# A nanobody against a nucleotide modification associated domain

A surface that mixes oily and charged groups poses a problem for any binder. Covering nonpolar side chains is favorable, but each polar group covered along with them loses water and needs a new partner. The largely helical site studied here, on a nucleotide modification associated domain-containing protein from Gottschalkiaceae, placed methionines and tyrosines among lysines and carboxylates.

Target sequence: MIEFVEDSEEADNVYVDNNYTYVDNDKIRLHEGICKSLNHMYRAKNADYGDSFTKVREEYPNVVLIHLMEKIERLKTIDKNMTTKVDESREDTLKDIANYCIMELVEMQMENK

Starting nanobody (VHH): QVQLVESGGGLVQAGGSLRLSCGASGTWYLISIIGWYRQASGKQRELVASIRSNGQKIYADSVKGRFTISRDNAKNTVYLQMNSLKPEDTAVYYCKAREHFLGETSNYWGQGTQVTVSS

Here is the predicted structure of the unmutated complex.
């Protein structure tokens, strides 16, 4: 079993409006924890990557698509060639995809007022 | 920008146990894999055990079943529990962490802690 321990400052339950009595709290907790982890990673690097992503996006509006295409090709390679010596794991690739998607959503919100 | 501080090394008799600790500074969430390497006198540094951020554990064959790696995300610390120690386990044990973000990786090493197993 993979040990999952998250530094949660808040453990409030979130009610799902469907099937209230059958909410899978483990999946909801894991989802929340992963989202918090992604935010912490972004906070640690924000000055380095936030400004750069914005600037490149101004010149190349489809920059996020290029990043996602490269990461998707990486996932295909990992799935075909299971190896223990890969510098970037499947998990690392998925986290990068998620952060790129969130970064684009941030840019979209910054544009919409 | 990870700083690693190792502790728990020392002298122990064969068959004994030790627990190594590696505390990581401030950028814990960037660490994709962290673990232990060892270097015996006159030999190359070799992997002992590592743990990924998702909990996956990897062990060298020479320590499988005797050593256990674990992590405590609340304390930003990784542990190596070493049981049934043998003289062959004598080495300097180094903590190593790899950061990953948006395709960039960086590797950080601790200062090392001596483990000596006497017969």
């Amino acid at each position: 079993m993979i040990e999952f321990v998250e530094d949660s400052e808040e453990a409030d339950n979130v009610y799902v409006d469907n099937n209230y009595t059958y909410v899978d709290n483990d999946k909801i907790r894991l989802h929340e924890g992963i989202c918090k982890s992604l935010n912490h990673m972004y906070r640690a690097k924000n000055a380095d990557y936030g400004d750069s992503f914005t600037k490149v996006r101004e010149e190349y509006p489809n920059v996020v698509l290029i990043h996602l295409m490269e990461k998707i090709e990486r996932l295909k390679t990992i799935d075909k060639n299971m190896t223990t010596k890969v510098d970037e794991s499947r998990e690392d690739t998925l986290k990068d995809i998620a952060n790129y998607c969130i970064m684009e959503l941030v840019e979209m919100q910054m544009e919409n007022k | 920008q990870v700083q690693l501080v190792e502790s728990g090394g020392g002298l122990v008799q064969a068959g004994g146990s030790l627990r190594l600790s590696c505390g990581a500074s401030g950028t814990w969430y960037l660490i994709s894999i962290i673990g232990w390497y060892r270097q015996a006198s006159g030999k190359q540094r070799e992997l002992v055990a590592s743990i990924r951020s998702n909990g996956q554990k990897i062990y060298a064959d020479s320590v499988k079943g005797r050593f256990t790696i674990s992590r405590d995300n609340a304390k930003n610390t990784v542990y190596l529990q070493m049981n049934s120690l043998k003289p062959e386990d004598t080495a300097v044990y180094y903590c190593k962490a790899r950061e990953h973000f948006l395709g960039e990786t960086s590797n950080y090493w601790g200062q090392g802690t001596q483990v000596t197993v006497s017969s």

All structures and effects described here came from prediction, and real binding may differ. Residues are numbered sequentially along each chain, without an antibody numbering scheme.

At the outset, the nanobody's CDR1 lay against the target from S37 to K45, and CDR2 reached target E91 and K95. CDR3 set F101 and L102 against the methionines and tyrosines and formed hydrogen bonds to target D96 and Y49. Each design carried one substitution and was compared with the template, the best sequence up to that point.

## 1. L102F

Computed binding went down with L102F in CDR3. The leucine had rested against target Y49, D96, Y100 and M103, with its backbone hydrogen-bonded to D96. Phenylalanine yielded no reliable model of the complex, so its contacts could not be assessed. The rigid, larger ring may have fitted this space poorly.

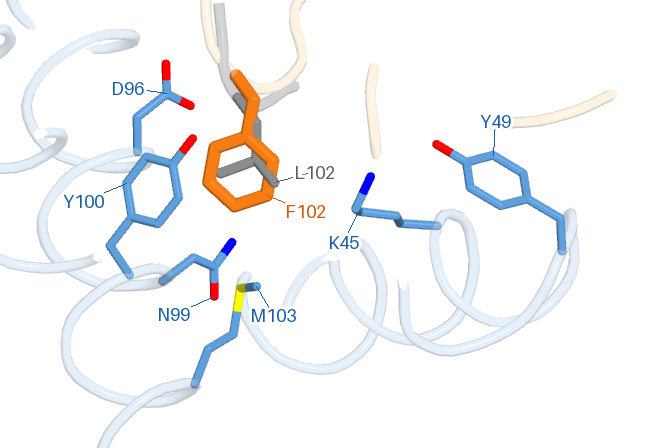
L102F near target Y49, D96, Y100 and M103, with the old side chain gray, the new one orange and target residues blue. Only one of the repeated predictions is pictured each time, with dashes for its possible hydrogen bonds; the text counts only contacts that most of the models share.

## 2. H100R

H100R, also in CDR3, left computed binding about level. Histidine had touched target D92 and hydrogen-bonded to D96. In a shifted pose, arginine formed salt bridges to target E88 and D96 and a hydrogen bond to the D92 backbone, but came close to the positive K71. Repulsion may have offset the new attractions, and the template kept histidine.

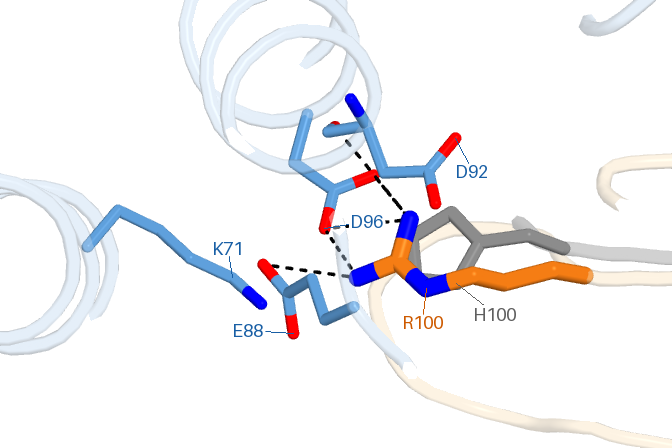
H100R with target K71, E88, D92 and D96.

## 3. Y29I

The CDR1 substitution Y29I made little difference to computed binding. Tyrosine had lain against target S37 and H40, whereas isoleucine only grazed K36 and S37. The nanobody moved: its L30 left target M41, A44 and K45, while its I31, R52 and R98 found contacts elsewhere. These changes apparently balanced, and isoleucine was not adopted.

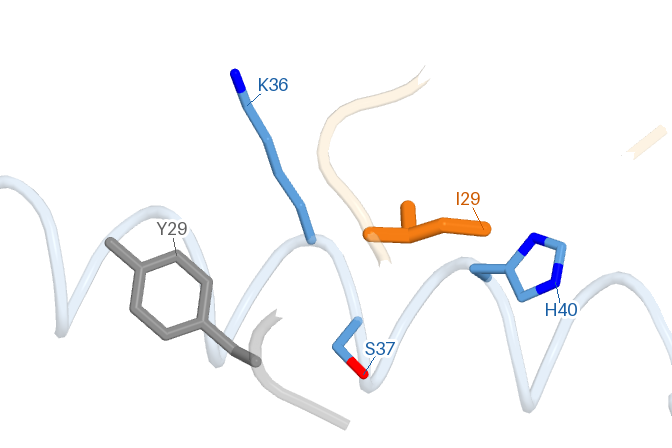
Y29I with target K36, S37 and H40, the old binder laid onto the new pose.

## 4. Y29D

With Y29D, computed binding went up. The pose adjusted, and aspartate stayed against target S37 and H40 while hydrogen-bonding to both, which tyrosine had not done. A carboxylate is a good acceptor for a serine hydroxyl or a histidine NH, so this patch seemed to reward polar pairing more than nonpolar cover. The design became the template.

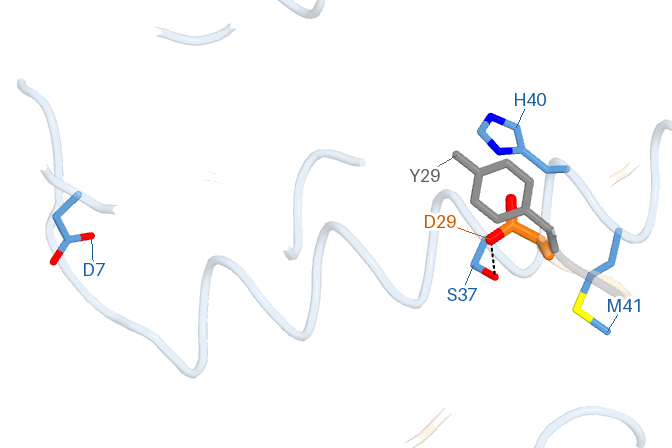
Y29D with target S37, H40 and M41.

## 5. N54S

Computed binding rose when N54S was made in CDR2. Asparagine had simply leaned on target E91. Serine hydrogen-bonded to it through both backbone and side chain, and the nanobody's R52 also came against E91. The shorter side chain probably let the loop bring its donors up to the carboxylate. S54 joined D29 in the template.

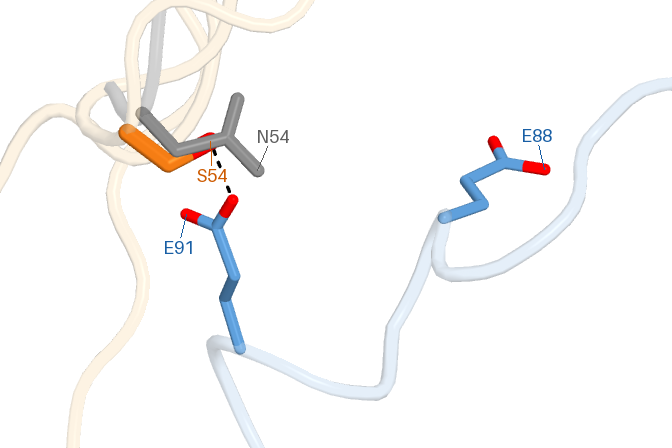
N54S with target E88 and E91.

## 6. R98G

R98G lowered computed binding. This CDR3 arginine had formed a salt bridge with target D92, and glycine made no lasting contact. CDR1 also loosened, with T27 leaving target A44 and D29 leaving target S37. Loss of the charge pair, perhaps together with a more flexible backbone, was a plausible cause. Arginine stayed.

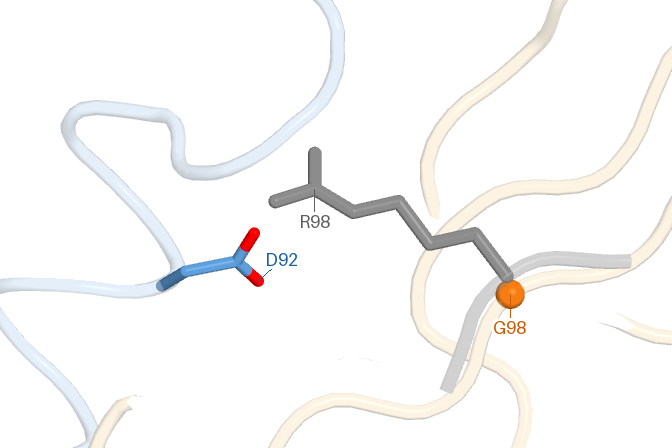
R98G with target D92.

## 7. L30E

Computed binding fell sharply with L30E in CDR1. Leucine had covered target M41 and K45, but glutamate retained only M41 and formed no salt bridge with the lysine. The nanobody's D29 lost its hydrogen bonds, and T27 lost target A44. A lysine offers a hydrocarbon stem as well as a charge, and the stem was probably what leucine had used.

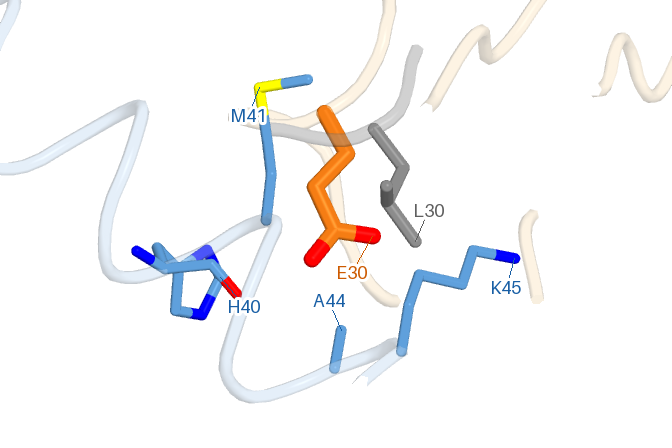
L30E with target H40, M41, A44 and K45.

## 8. F101D

F101D in CDR3 caused a large drop in computed binding. The ring had spanned target M41, Y42 and K45, of which aspartate reached only M41. The pose changed, drawing the nanobody toward target E88 and D92 while its T27 and D29 slipped from A44 and S37. The new contacts evidently could not make up for exchanging a broad nonpolar face for a small, charged group.

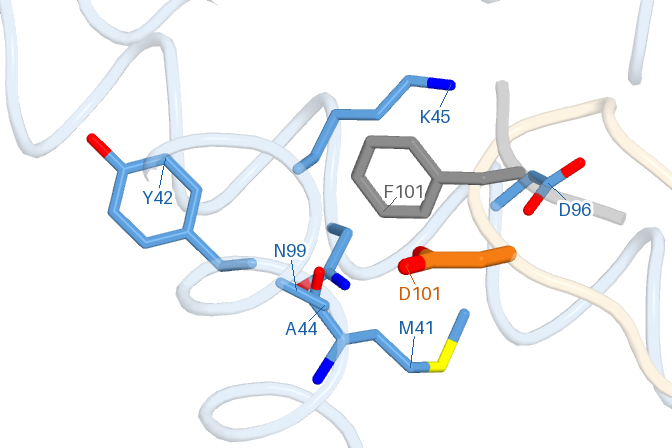
F101D with target M41, Y42, K45 and N99.

## 9. S32K

Computed binding went far down with S32K. This CDR1 serine had only brushed target D92. Although lysine might seem a natural partner for an aspartate, the complex could no longer be modelled with confidence. Crowding by the long side chain was possible, but no contacts were available to confirm it.

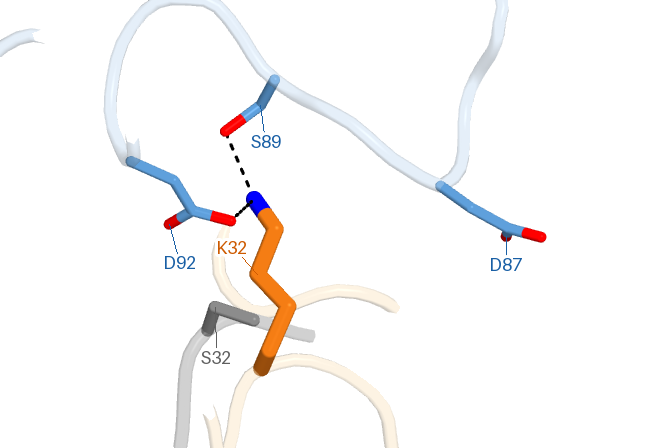
S32K with target D87, S89 and D92.

## 10. S32N

At the same position, S32N reduced computed binding. Asparagine turned serine's faint contact with target D92 into a closer one with a hydrogen bond, while the nanobody's R52 lost touch with target E91. The added bond may have been worth less than the adjustment needed to house a larger side chain.

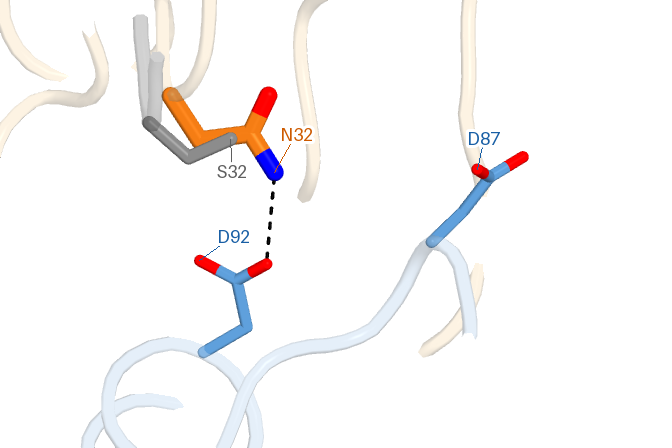
S32N with target D87 and D92.

## 11. S32I

S32I brought a steep decline in computed binding. Isoleucine skimmed target D92 much as serine had, so the contacts did not explain the result. Positive, neutral polar and nonpolar replacements had now all fared worse, and all were larger than serine. That suggested limited room, and S32 remained in the template.

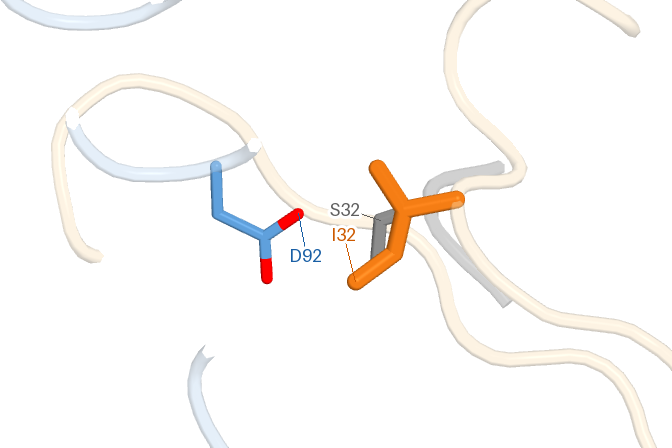
S32I with target D92.

## 12. S53W

Computed binding went up with S53W in CDR2. Serine had hydrogen-bonded to target E91 and K95. Tryptophan gave up those bonds, spread across target I34, S37, M41 and K95, and hydrogen-bonded to S37. The nanobody's R98 also gained a salt bridge with target D87. An indole combines a wide nonpolar face with an NH donor, which appeared to suit this mixed patch. W53 was carried forward with D29 and S54.

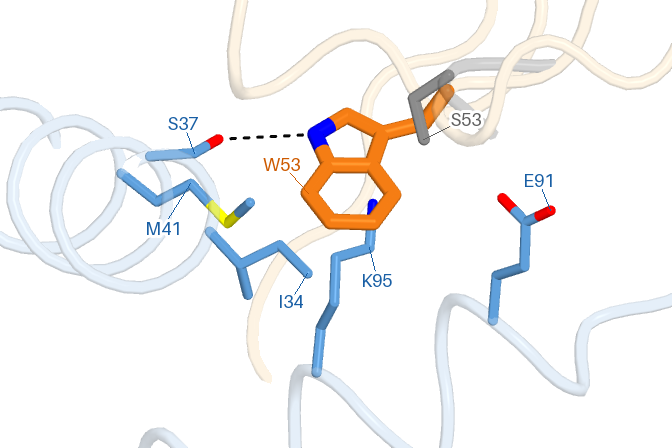
S53W with target I34, S37, M41, E91 and K95.

## 13. L30F

L30F sent computed binding sharply down. Phenylalanine kept leucine's contacts with target M41 and K45 and added A44. However, the nanobody's T27 lost A44, its W53 lost M41, and its R98 lost D87. The ring seemed to gain surface at its neighbors' expense. Taken with L30E, this suggested that the position needed both nonpolar character and moderate size.

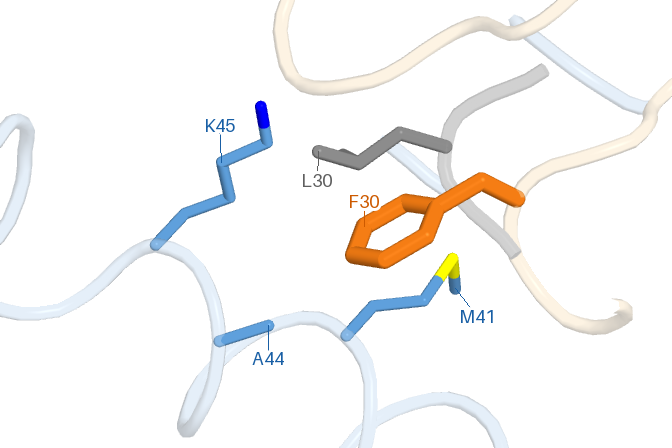
L30F with target M41, A44 and K45.

## 14. I33L

Computed binding was essentially unchanged by I33L in CDR1. Neither isomer made steady contact with the target. The salt bridge from nanobody R98 to target D87 disappeared without an evident penalty, so that particular pairing may have contributed little. The template retained isoleucine.

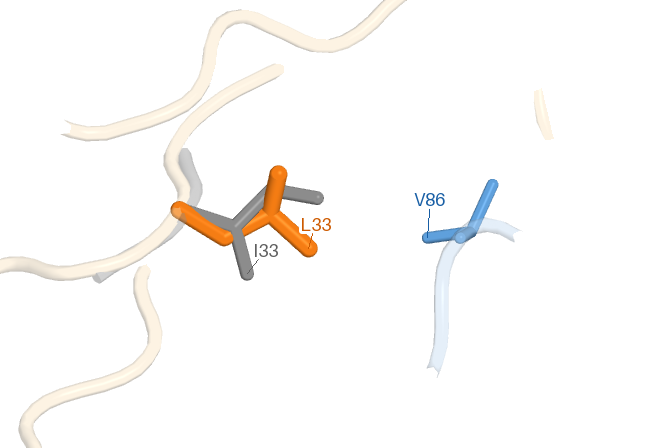
I33L with target V86.

## 15. L102E

With L102E, computed binding dropped a long way. Glutamate preserved the backbone hydrogen bond to target D96, still touched Y49 and Y100, and added a hydrogen bond to Y100. It no longer lay against M103 or D96 as leucine had. The new bond probably could not pay for partly burying a carboxylate, especially near the like charge of D96.

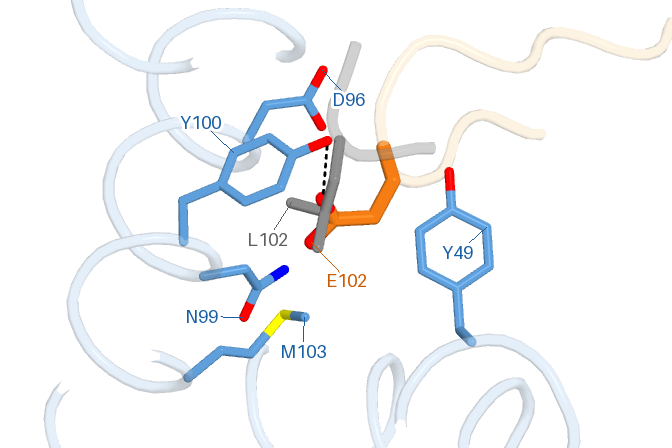
L102E with target Y49, D96, Y100 and M103.

## 16. D29Y

D29Y restored the original tyrosine, and computed binding fell steeply. The ring still met target S37 and H40, but the hydrogen bonds were gone. As the pose moved, nanobody L30 gained target A44, while W53 lost M41 and R98 lost D87. Aspartate had now outperformed tyrosine in both backgrounds, perhaps here also by holding a pose that suited W53.

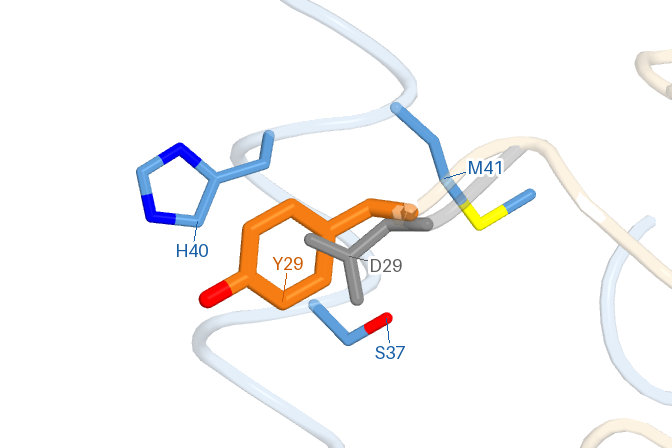
D29Y with target S37, H40 and M41.

## 17. W53Q

Computed binding declined with W53Q. Glutamine hydrogen-bonded to target K95, as the original serine had, but surrendered tryptophan's coverage of I34, S37, M41 and K95 and its bond to S37. The weaker showing of both polar residues supported the inference that covering this surface mattered more than pairing with the lysine.

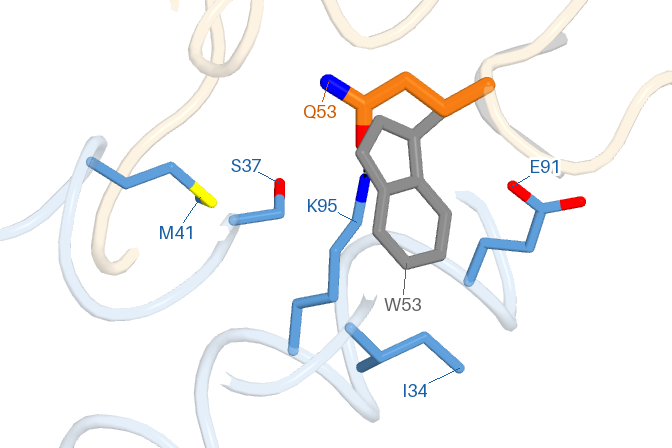
W53Q with target I34, S37, M41 and K95.

## 18. R52N

R52N in CDR2 left computed binding roughly where it was. Arginine had rested against target E91 without a salt bridge, and asparagine scarcely reached it. The nanobody's W53 gained contact with E91 as S54 eased away. The positive charge thus appeared dispensable, though the template kept R52.

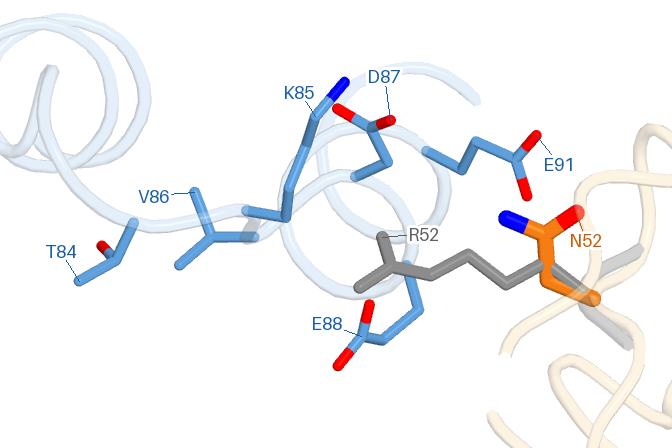
R52N with target V86, D87, E88 and E91.

## 19. F101W

F101W moved computed binding neither clearly up nor down. Tryptophan held phenylalanine's contacts with target M41, Y42 and K45 and extended to N99 and M103. It lost target Y49, as did the hydrogen bond from nanobody E104. The larger ring seemed to trade some contacts for others, and phenylalanine stayed.

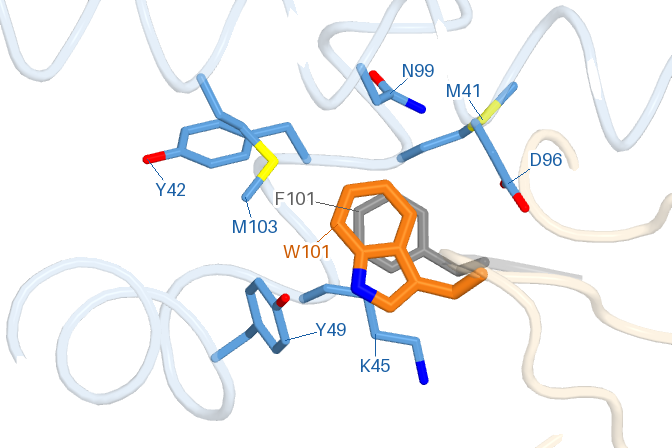
F101W with target M41, Y42, K45, Y49, N99 and M103.

## What the target wants from a binder

The best sequence overall was design 12, carrying Y29D/S53W/N54S. Its computed binding was far above that of the starting nanobody, and its interface was modelled with confidence.

Final nanobody: QVQLVESGGGLVQAGGSLRLSCGASGTWDLISIIGWYRQASGKQRELVASIRWSGQKIYADSVKGRFTISRDNAKNTVYLQMNSLKPEDTAVYYCKAREHFLGETSNYWGQGTQVTVSS

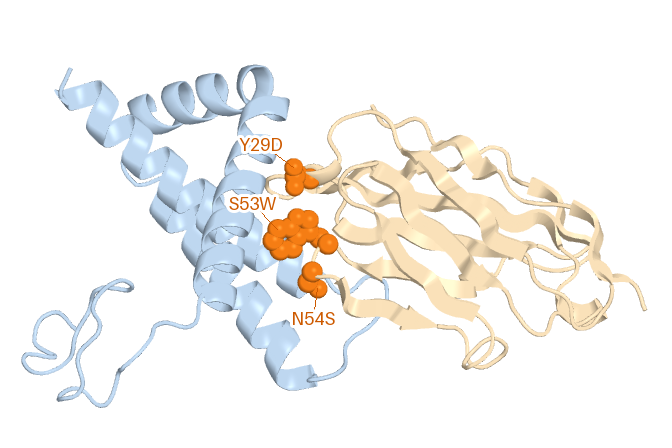
The final complex, with the target pale blue, the nanobody pale orange and the side chains that differ from the start as orange spheres.

The predictions favored a nonpolar center around target M41, with side chains matched to the available space. Nanobody position 101 did best with an aromatic ring, either phenylalanine or tryptophan, over target M41, Y42 and K45. Tryptophan at 53 covered the stretch from target I34 to M41 together with K95. Leucine was preferred at 30, against target M41 and K45, and at 102, against target Y49, Y100 and M103.

Around this center, the models favored well-placed polar groups: aspartate at nanobody position 29 for target S37 and H40, serine at 54 for target E91, and arginine at 98 near target D87 and D92. The final design also retained hydrogen bonds to target D96 from H100 and the backbone of L102 and G103. Positions 33, 52 and 100 each tolerated the one alternative tried.

The predictions argued against carboxylates at nanobody positions 30, 101 and 102, phenylalanine at 30 or 102, and side chains larger than serine at 32. An added hydrogen bond or a nearby opposite charge did not by itself improve computed binding, and new contacts were best judged alongside what their neighbors lost.